Interviewer: The target is an AsnC family transcriptional regulator from Lentibacter, possibly just one domain of it: MSDCVFVQLRCKPGTTYKVAEALLLKELHSELYSTSGEWDLLLKVYVPKGEDVGKFVNERLLDVVGIERSLTTLTFKAF

The starting binder is a nanobody: EVQLVESGGGLVQAGGSLRLSCVASGIDIEGLNMAWYRQPPGNERDWVATITLDGTYYADSVKGRFTVSRDNAKNTLYLQMNSLEPEDTATYYCWDKYDDIWGQGTLVTVSS

Co-folded model of the target and the binder:
């Protein structure tokens, strides 16, 4: 069973949509939202069982130009 | 203007160690996603390591031998390379993914 995590991205100004478009090709997220505040994008990610969460996410962000910062938030239980 | 300057490369015997530095100017590297890449002679650039807010990540070929870190006060990214192998011979580059800027590279040669 896959684990659910959230990834928040801060992007270079003016690049958020290009970053979002590049992410569509990475097979990373199940959902992707633009957000207000300190972060520009919010990704909902299902990590395959047995995979290292950090490795799975970061391998898929590796070559995406325009990402300033990323934060992966683990989850424990859905209600 | 953002600039990245790599240093610390050189000739080293197999099994040896080197520490590479990447000094940034024009940008504060604290918290940024930054990476090291390497380009072996006659080959394309390969990813080596990445540092983010939540951790460090490594290519399988260097995991356990290399460590990426940064000193925010010196605005410097480091790559500590241990147990070097001839296959680690390459020009090493640091990369600012935010600005899509590379340094000039520093050559590491590992002799058998």
């Amino acid at each position: 069973m896959s684990d659910c995590v959230f990834v928040q991205l801060r992007c270079k100004p003016g690049t958020t949509y290009k970053v979002a478009e590049a992410l569509l090709l990475k097979e990373l997220h199940s959902e992707l939202y633009s957000t207000s505040g300190e972060w520009d994008l919010l990704l909902k990610v299902y990590v395959p069982k047995g995979e290292d969460v950090g490795k799975f996410v970061n391998e898929r962000l590796l070559d995406v130009v325009g990402i300033e910062r990323s934060l992966t938030t683990l989850t424990f239980k859905a209600f | 203007e953002v600039q990245l300057v790599e240093s610390g490369g050189g000739l080293v015997q197999a099994g040896g160690s080197l520490r590479l530095s990447c000094v940034a100017s024009g940008i504060d590297i604290e918290g940024l996603n930054m990476a090291w890449y390497r380009q072996p002679p006659g080959n394309e650039r390969d990813w080596v390591a990445t540092i983010t807010l939540d951790g460090t990540y490594y290519a399988d070929s260097v995991k356990g031998r290399f460590t990426v870190s940064r000193d925010n006060a010196k605005n410097t990214l480091y790559l500590q390379m241990n147990s070097l192998e001839p296959e680690d011979t390459a020009t090493y580059y640091c990369w600012d993914k935010y600005d899509d800027i590379w340094g000039q590279g520093t050559l590491v040669t590992v002799s058998s």

How does it sit?

Designer: Every structure and binding effect here is computed, not measured, and numbering runs sequentially along each chain. The binder's CDR1 lies along the target's strand at E68 to S70. CDR2 reaches R69, T72 and the helix bearing G54 and N58. CDR3 covers the stretch from L61 to G66 and extends to K12, while framework W47 rests on the target's L62.

Interviewer: The binder's D99, in CDR3, grazes the target's K12. What happens to binding with D to R at position 99?

Designer: It is predicted to get much weaker, and the candidate has no reliable placement on the target. Putting a positive charge beside a lysine is a plausible cause.

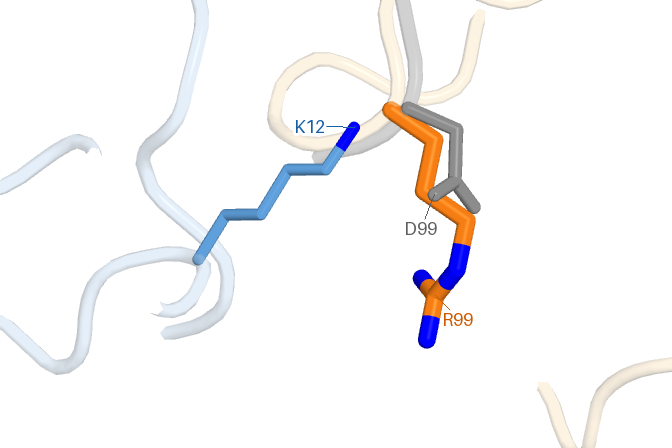
D to R at position 99 near target K12, overlaid on the earlier pose, with the old side chain gray, the new one orange and target residues blue. The close-ups each come from a single predicted structure, whose polar contacts are dashed; the text goes by what most predictions agree on, which may be fewer bonds.

Interviewer: Next door, the binder's Y98 packs against target K12, P13 and E68. Does Y to T at position 98 make the association less stable?

Designer: No, it is predicted to become more stable, and this is now the best design so far. Threonine gives up P13 but keeps K12 and E68, and the binder's K97 gains contact with target V64. The smaller side chain may let CDR3 settle closer.

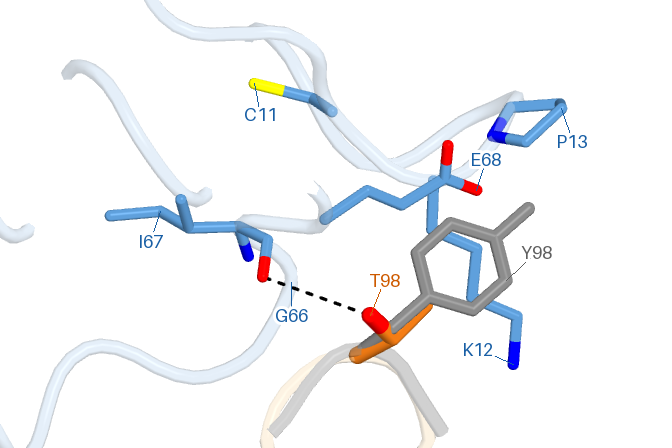
Y to T at position 98, with target K12, P13 and E68.

Interviewer: In CDR2, Y57 lies against the target's helix at G54 and N58. Compared with the best design so far, does Y to D at position 57 improve binding?

Designer: No, predicted binding declines sharply, with no convincing pose. Glycine leaves a helix surface exposed for a flat ring to cover, which a short, charged aspartate probably cannot do.

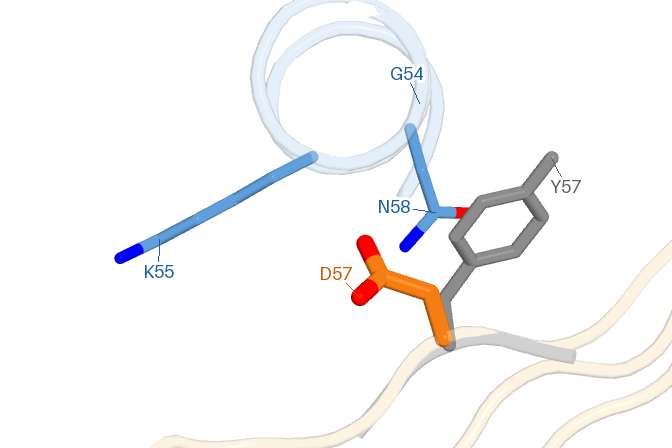
D replacing Y57 on the earlier pose, by target G54, K55 and N58.

Interviewer: CDR3's D100 touches target V65. Is it fair to say that D to N at position 100 outperforms the best design so far?

Designer: No, it is predicted to underperform badly, and its placement is uncertain. Asparagine is nearly the same size, so the charge may matter, though a contact with valine doesn't explain why.

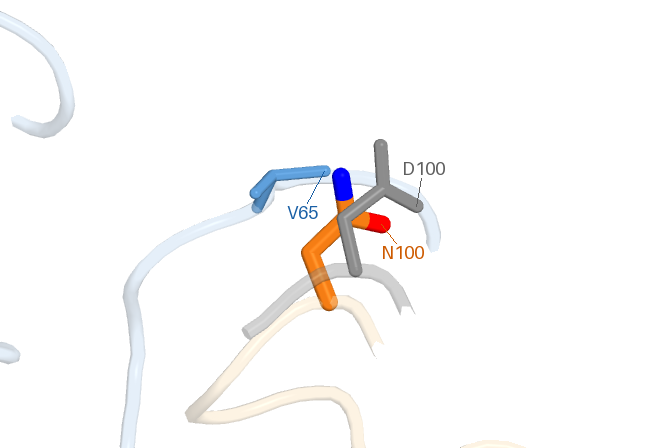
N replacing D100 on the earlier pose, by target V65.

Interviewer: Now take L to F at position 53, D to S at 54, Y to H at 57 and D to G at 100. L53 packs on target W39 and R69, D54 touches L71 and hydrogen-bonds to T72, Y57 covers the helix, and D100 meets V65. What happens to binding?

Designer: The prediction is far weaker binding, without a dependable pose. Serine may fall short of T72, but no single substitution can be blamed.

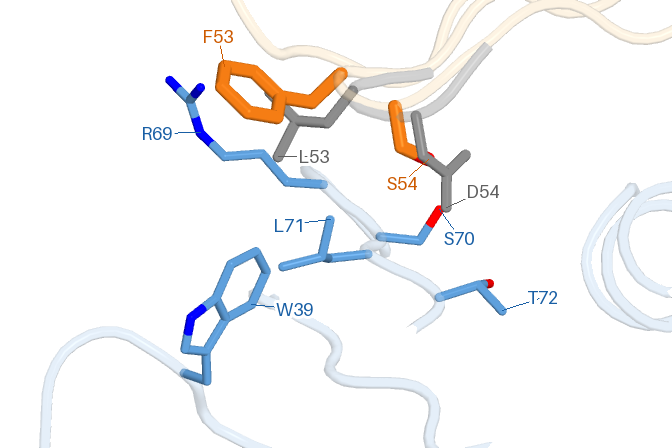
F replacing L53 and S replacing D54 on the earlier pose, with target W39 and R69 to T72.

Interviewer: CDR2's T52 only brushes target S70. Does T to E at position 52 destabilize the association?

Designer: Yes, greatly in the prediction, and no clear pose emerges. So light a contact explains little, though a longer, charged side chain may not fit there.

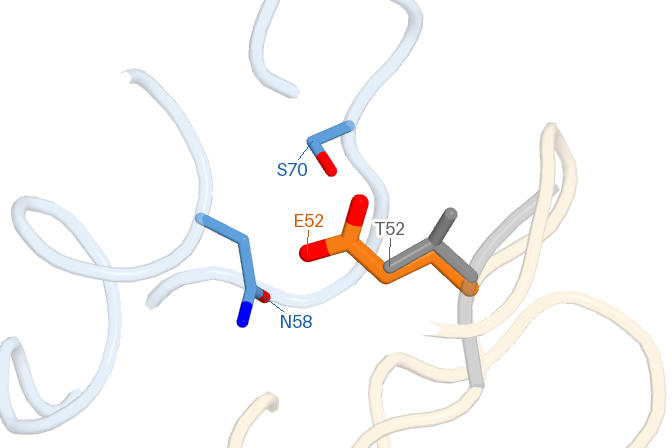
E replacing T52 on the earlier pose, near target N58 and S70.

Interviewer: Consider T to D at position 50, L to Y at 53, T to V at 98 and D to E at 99. T50 touches target N58, L53 meets W39 and R69, T98 meets K12 and E68, and D99 now forms a salt bridge with K12. Is binding improved?

Designer: No, computed binding falls steeply, and the binder has no trustworthy position. The CDR3 substitutions are chemically mild, but their effects can't be separated from the added charge and bulk in CDR2.

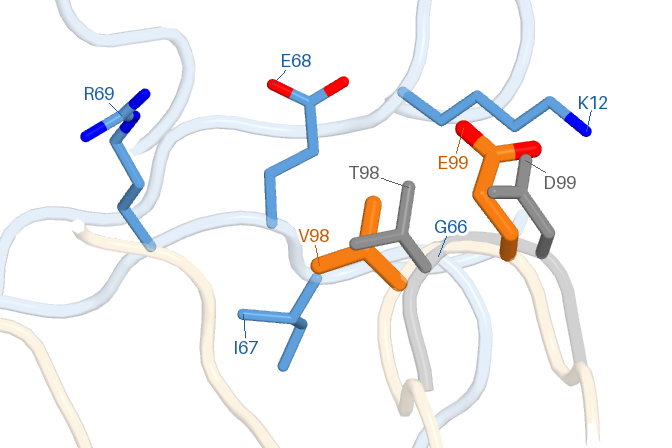
V replacing T98 and E replacing D99 on the earlier pose, with target K12 and G66 to R69.

Interviewer: Back to D100, against target V65. Would T to replace it, that is, D to T at position 100, outperform the best design so far?

Designer: No, it is expected to do far worse, with no settled pose. Threonine's methyl group might seem to suit valine, but like asparagine it removes the charge.

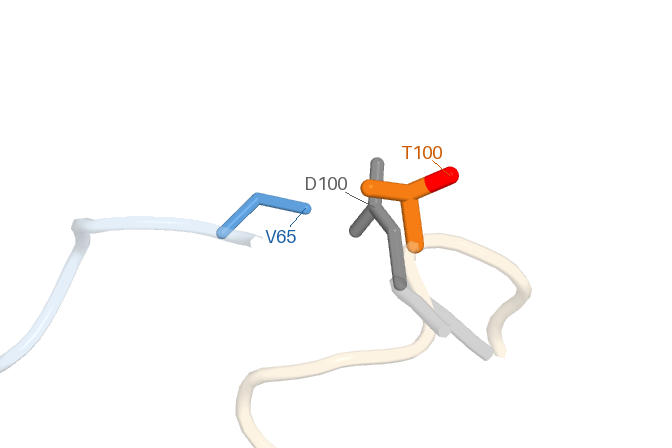
T replacing D100 on the earlier pose, by target V65.

Interviewer: What happens with E to T at position 30, G to V at 31, L to Y at 53 and D replacing Y at 57? E30 has a backbone hydrogen bond to target R69, G31 skims E68 and R69, L53 meets W39 and R69, and Y57 covers G54 and N58.

Designer: Predicted binding gets much weaker, and the pose is unresolved. Aspartate at 57 was harmful alone and could suffice, so we learn little about the others.

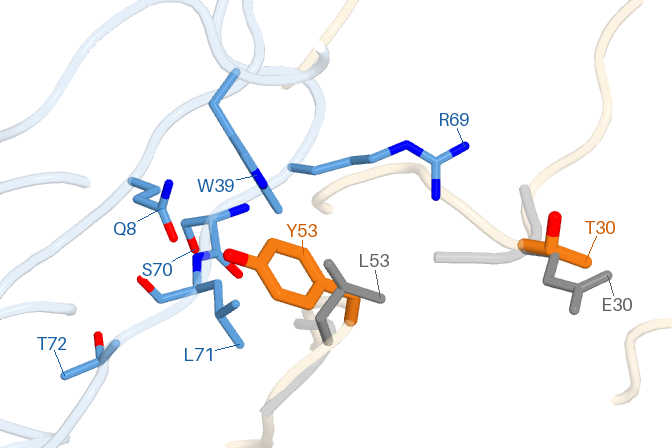
Y replacing L53 and T replacing E30 on the earlier pose, with target W39 and R69 to T72.

Interviewer: Another candidate has G to L at position 31, N to E at 33, L to M at 53 and D to V at 54. G31 and L53 flank target R69, N33 hydrogen-bonds to E68 and S70, and D54 to T72. Is the association less stable?

Designer: Yes, much less by prediction, with no credible pose. Valine's side chain cannot hydrogen-bond to T72, and the new glutamate may repel target E68, but neither is tested alone.

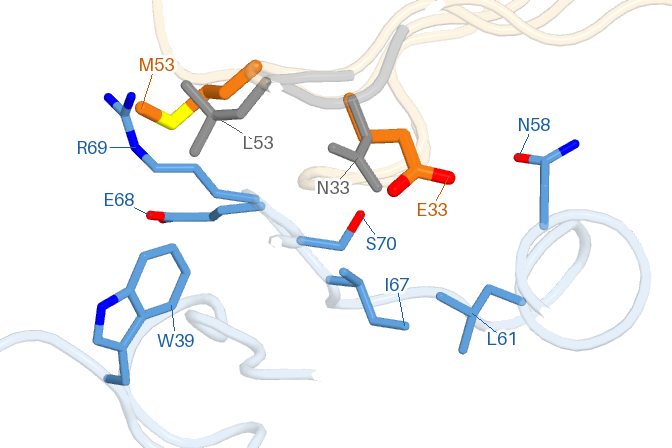
E replacing N33 and M replacing L53 on the earlier pose, with target W39 and I67 to S70.

Interviewer: What about T to I at position 50, D to L at 54, Y to I at 57 and D to E at 100? The old residues contact the target at N58, at L71 and T72, at G54 and N58, and at V65, respectively. Does binding improve?

Designer: No, it drops heavily in the model, which cannot place the binder with confidence. Three hydrocarbon side chains now face largely polar partners, a possible mismatch, though the individual effects are unknown.

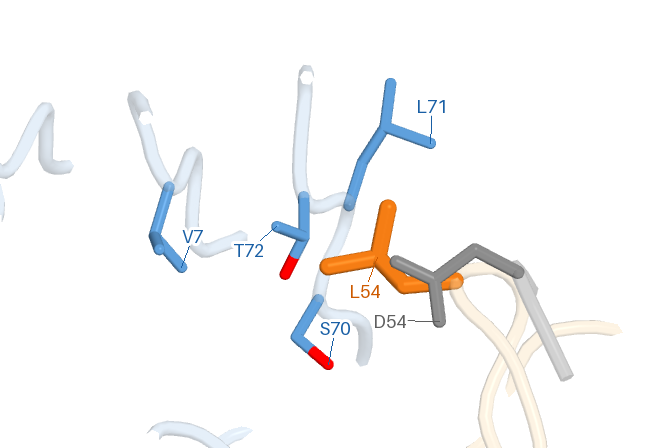
L replacing D54 on the earlier pose, with target V7 and S70 to T72.

Interviewer: Take G to D at position 31, L to N at 53, D to E at 54 and K to R at 97. G31 skims target E68 and R69, L53 meets W39 and R69, and D54 bonds to T72. K97 hydrogen-bonds to the backbone at L61, L62 and G66. Does this outperform the best design so far?

Designer: Yes, it is predicted to, and it takes over that role. D31 forms a salt bridge with target R69. N53 leaves W39, keeps R69 and hydrogen-bonds to the S70 backbone. E54 bonds to both S70 and T72, while R97 preserves the lysine's backbone bonds.

Elsewhere, the binder's T98 gains a backbone bond with G66, N33 bonds to I67, and E30 and L32 lose their contacts. Better polar pairing along the strand probably helps, but the credit belongs to the set.

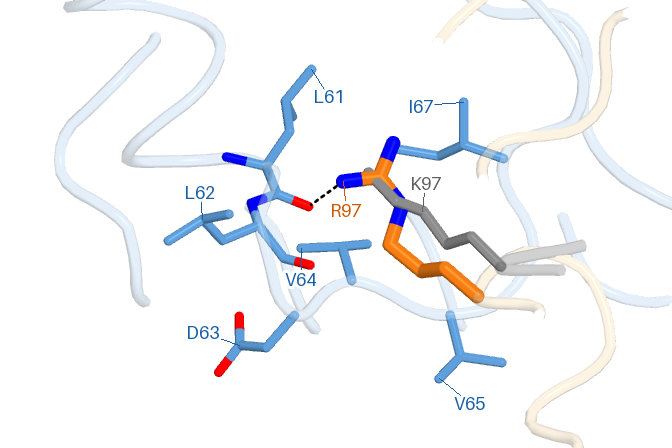
K to R at position 97, with target L61 to V65 and I67.

Interviewer: That leaves CDR1's N33 hydrogen-bonded to the backbone of target I67. What happens with N to G at position 33?

Designer: Predicted binding improves, so this becomes the best design so far. Glycine only grazes I67 and E68. The binder's T98 regains target K12, while R97 loses its bond to L62 and its contact with D63. The contacts don't readily explain the gain, though removing the side chain may relieve crowding.

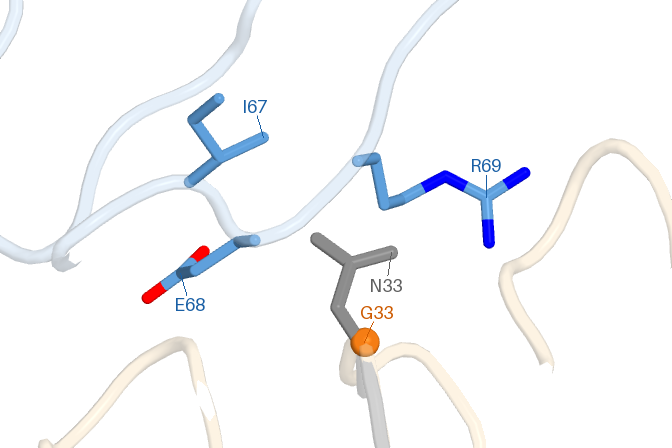
N to G at position 33, with target I67, E68 and R69.

Interviewer: Y57 still covers target G54 and N58. Does Y to E at position 57 make the association less stable?

Designer: Yes, it is predicted to be less stable. Glutamate keeps N58 but loses G54 and sits near the target's negative D52. The binder's K63 also ends up near target K55. Lost ring packing and like charges probably both cost something.

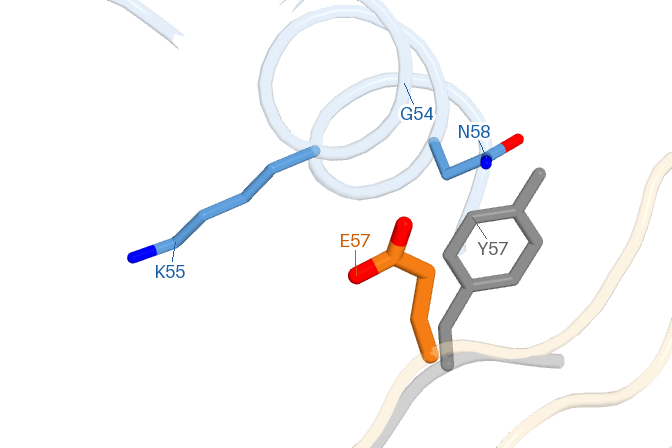
Y to E at position 57, with target G54, K55 and N58.

Interviewer: Consider D to Y at position 31, T to R at 50, W to Y at 95 and D to S at 99. D31 now pairs with target R10 and R69, T50 brushes N58 and L62, W95 packs on D63 and V65, and D99 pairs with K12. Is binding improved?

Designer: No, the prediction is a severe decline with no reliable pose. Removing both salt-bridging aspartates is a likely contributor, although the other substitutions may share the blame.

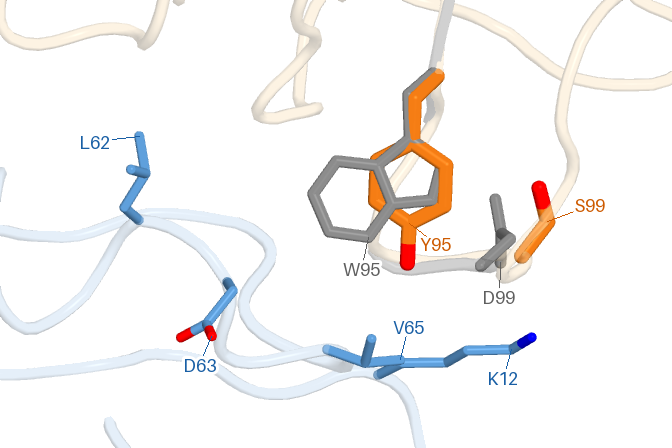
Y replacing W95 and S replacing D99 on the earlier pose, with target K12, L62, D63 and V65.

Interviewer: The binder's E54 packs along target S70 to T72 and hydrogen-bonds at both ends. Does E to D at position 54 outperform the best design so far?

Designer: No, it is predicted to underperform by a wide margin. Aspartate loses those bonds and just brushes S70, and the binder's Y57 slips off G54 while gaining a bond to N58. Aspartate did reach T72 in earlier designs, so the present arrangement seems to depend on glutamate's extra carbon.

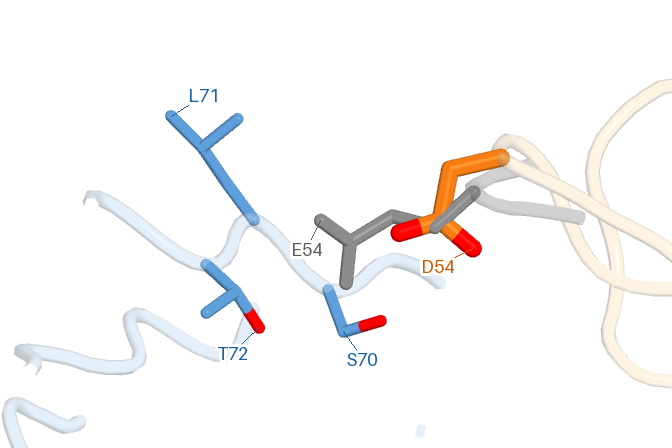
E to D at position 54, with target S70, L71 and T72.

Interviewer: D100 still touches target V65. What happens with D to I at position 100?

Designer: Computed binding gets far weaker, with no firm pose. Even a hydrophobic partner for valine fails to replace aspartate, which may support the loop in a way the contacts don't reveal.

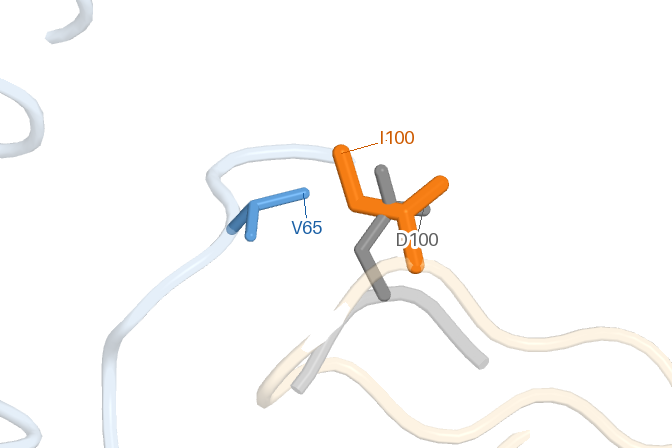
I replacing D100 on the earlier pose, by target V65.

Interviewer: And with Y57 on target G54 and N58, does Y to P at position 57 make the association less stable?

Designer: Yes, predicted stability falls. Proline keeps N58 but loses G54, as glutamate did. Since proline is uncharged, this suggests that the tyrosine's coverage itself matters.

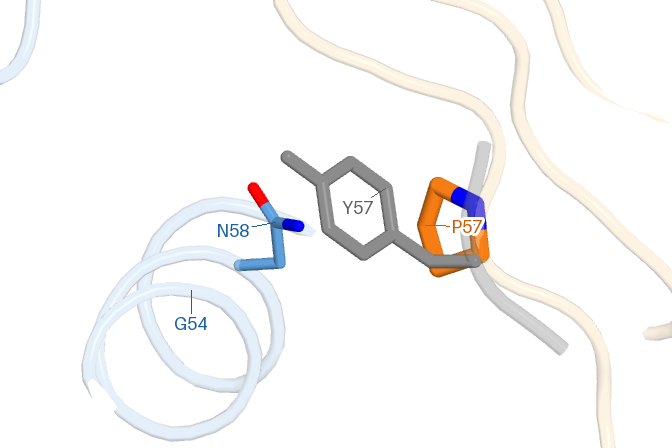
Y to P at position 57, with target G54 and N58.

Interviewer: Which design comes out best overall?

Designer: The one carrying D31, G33, N53, E54, R97 and T98. It has a confidently modelled interface and is predicted to bind far better than the start: EVQLVESGGGLVQAGGSLRLSCVASGIDIEDLGMAWYRQPPGNERDWVATITNEGTYYADSVKGRFTVSRDNAKNTLYLQMNSLEPEDTATYYCWDRTDDIWGQGTLVTVSS

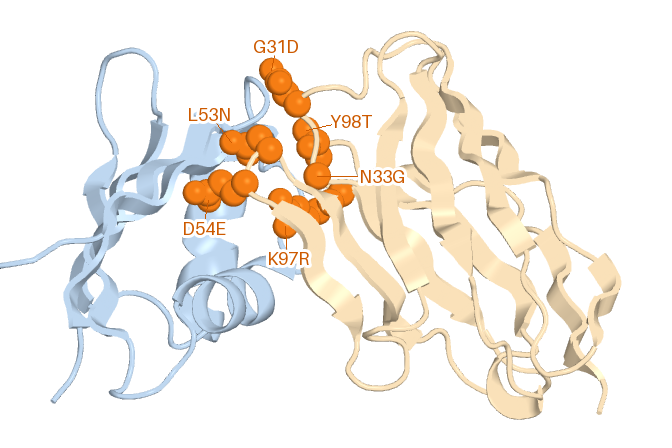
The whole final complex, with the target pale blue, the binder pale orange and the side chains that differ from the start as orange spheres.

Interviewer: What does this target want from a binder?

Designer: The predictions favor acidic side chains facing its basic ones: binder D31 against target R10 and R69, and D99 against K12. Along the strand from S70 to T72 they favor hydrogen bonding, from N53 and a glutamate at 54. Tyrosine at 57 covers the helix, W47 and W95 pack on target L62 and V65, and R97 and T98 bond to the backbone at L61, G66 and I67. D31, N53 and R97 are supported only as part of a group.

Smaller residues are favored at 33 and 98, namely glycine and threonine. The predictions argue against arginine at 99, glutamate at 52, shortening E54 in this arrangement, giving up the aromatic ring at 57, and replacing D100 with a neutral residue.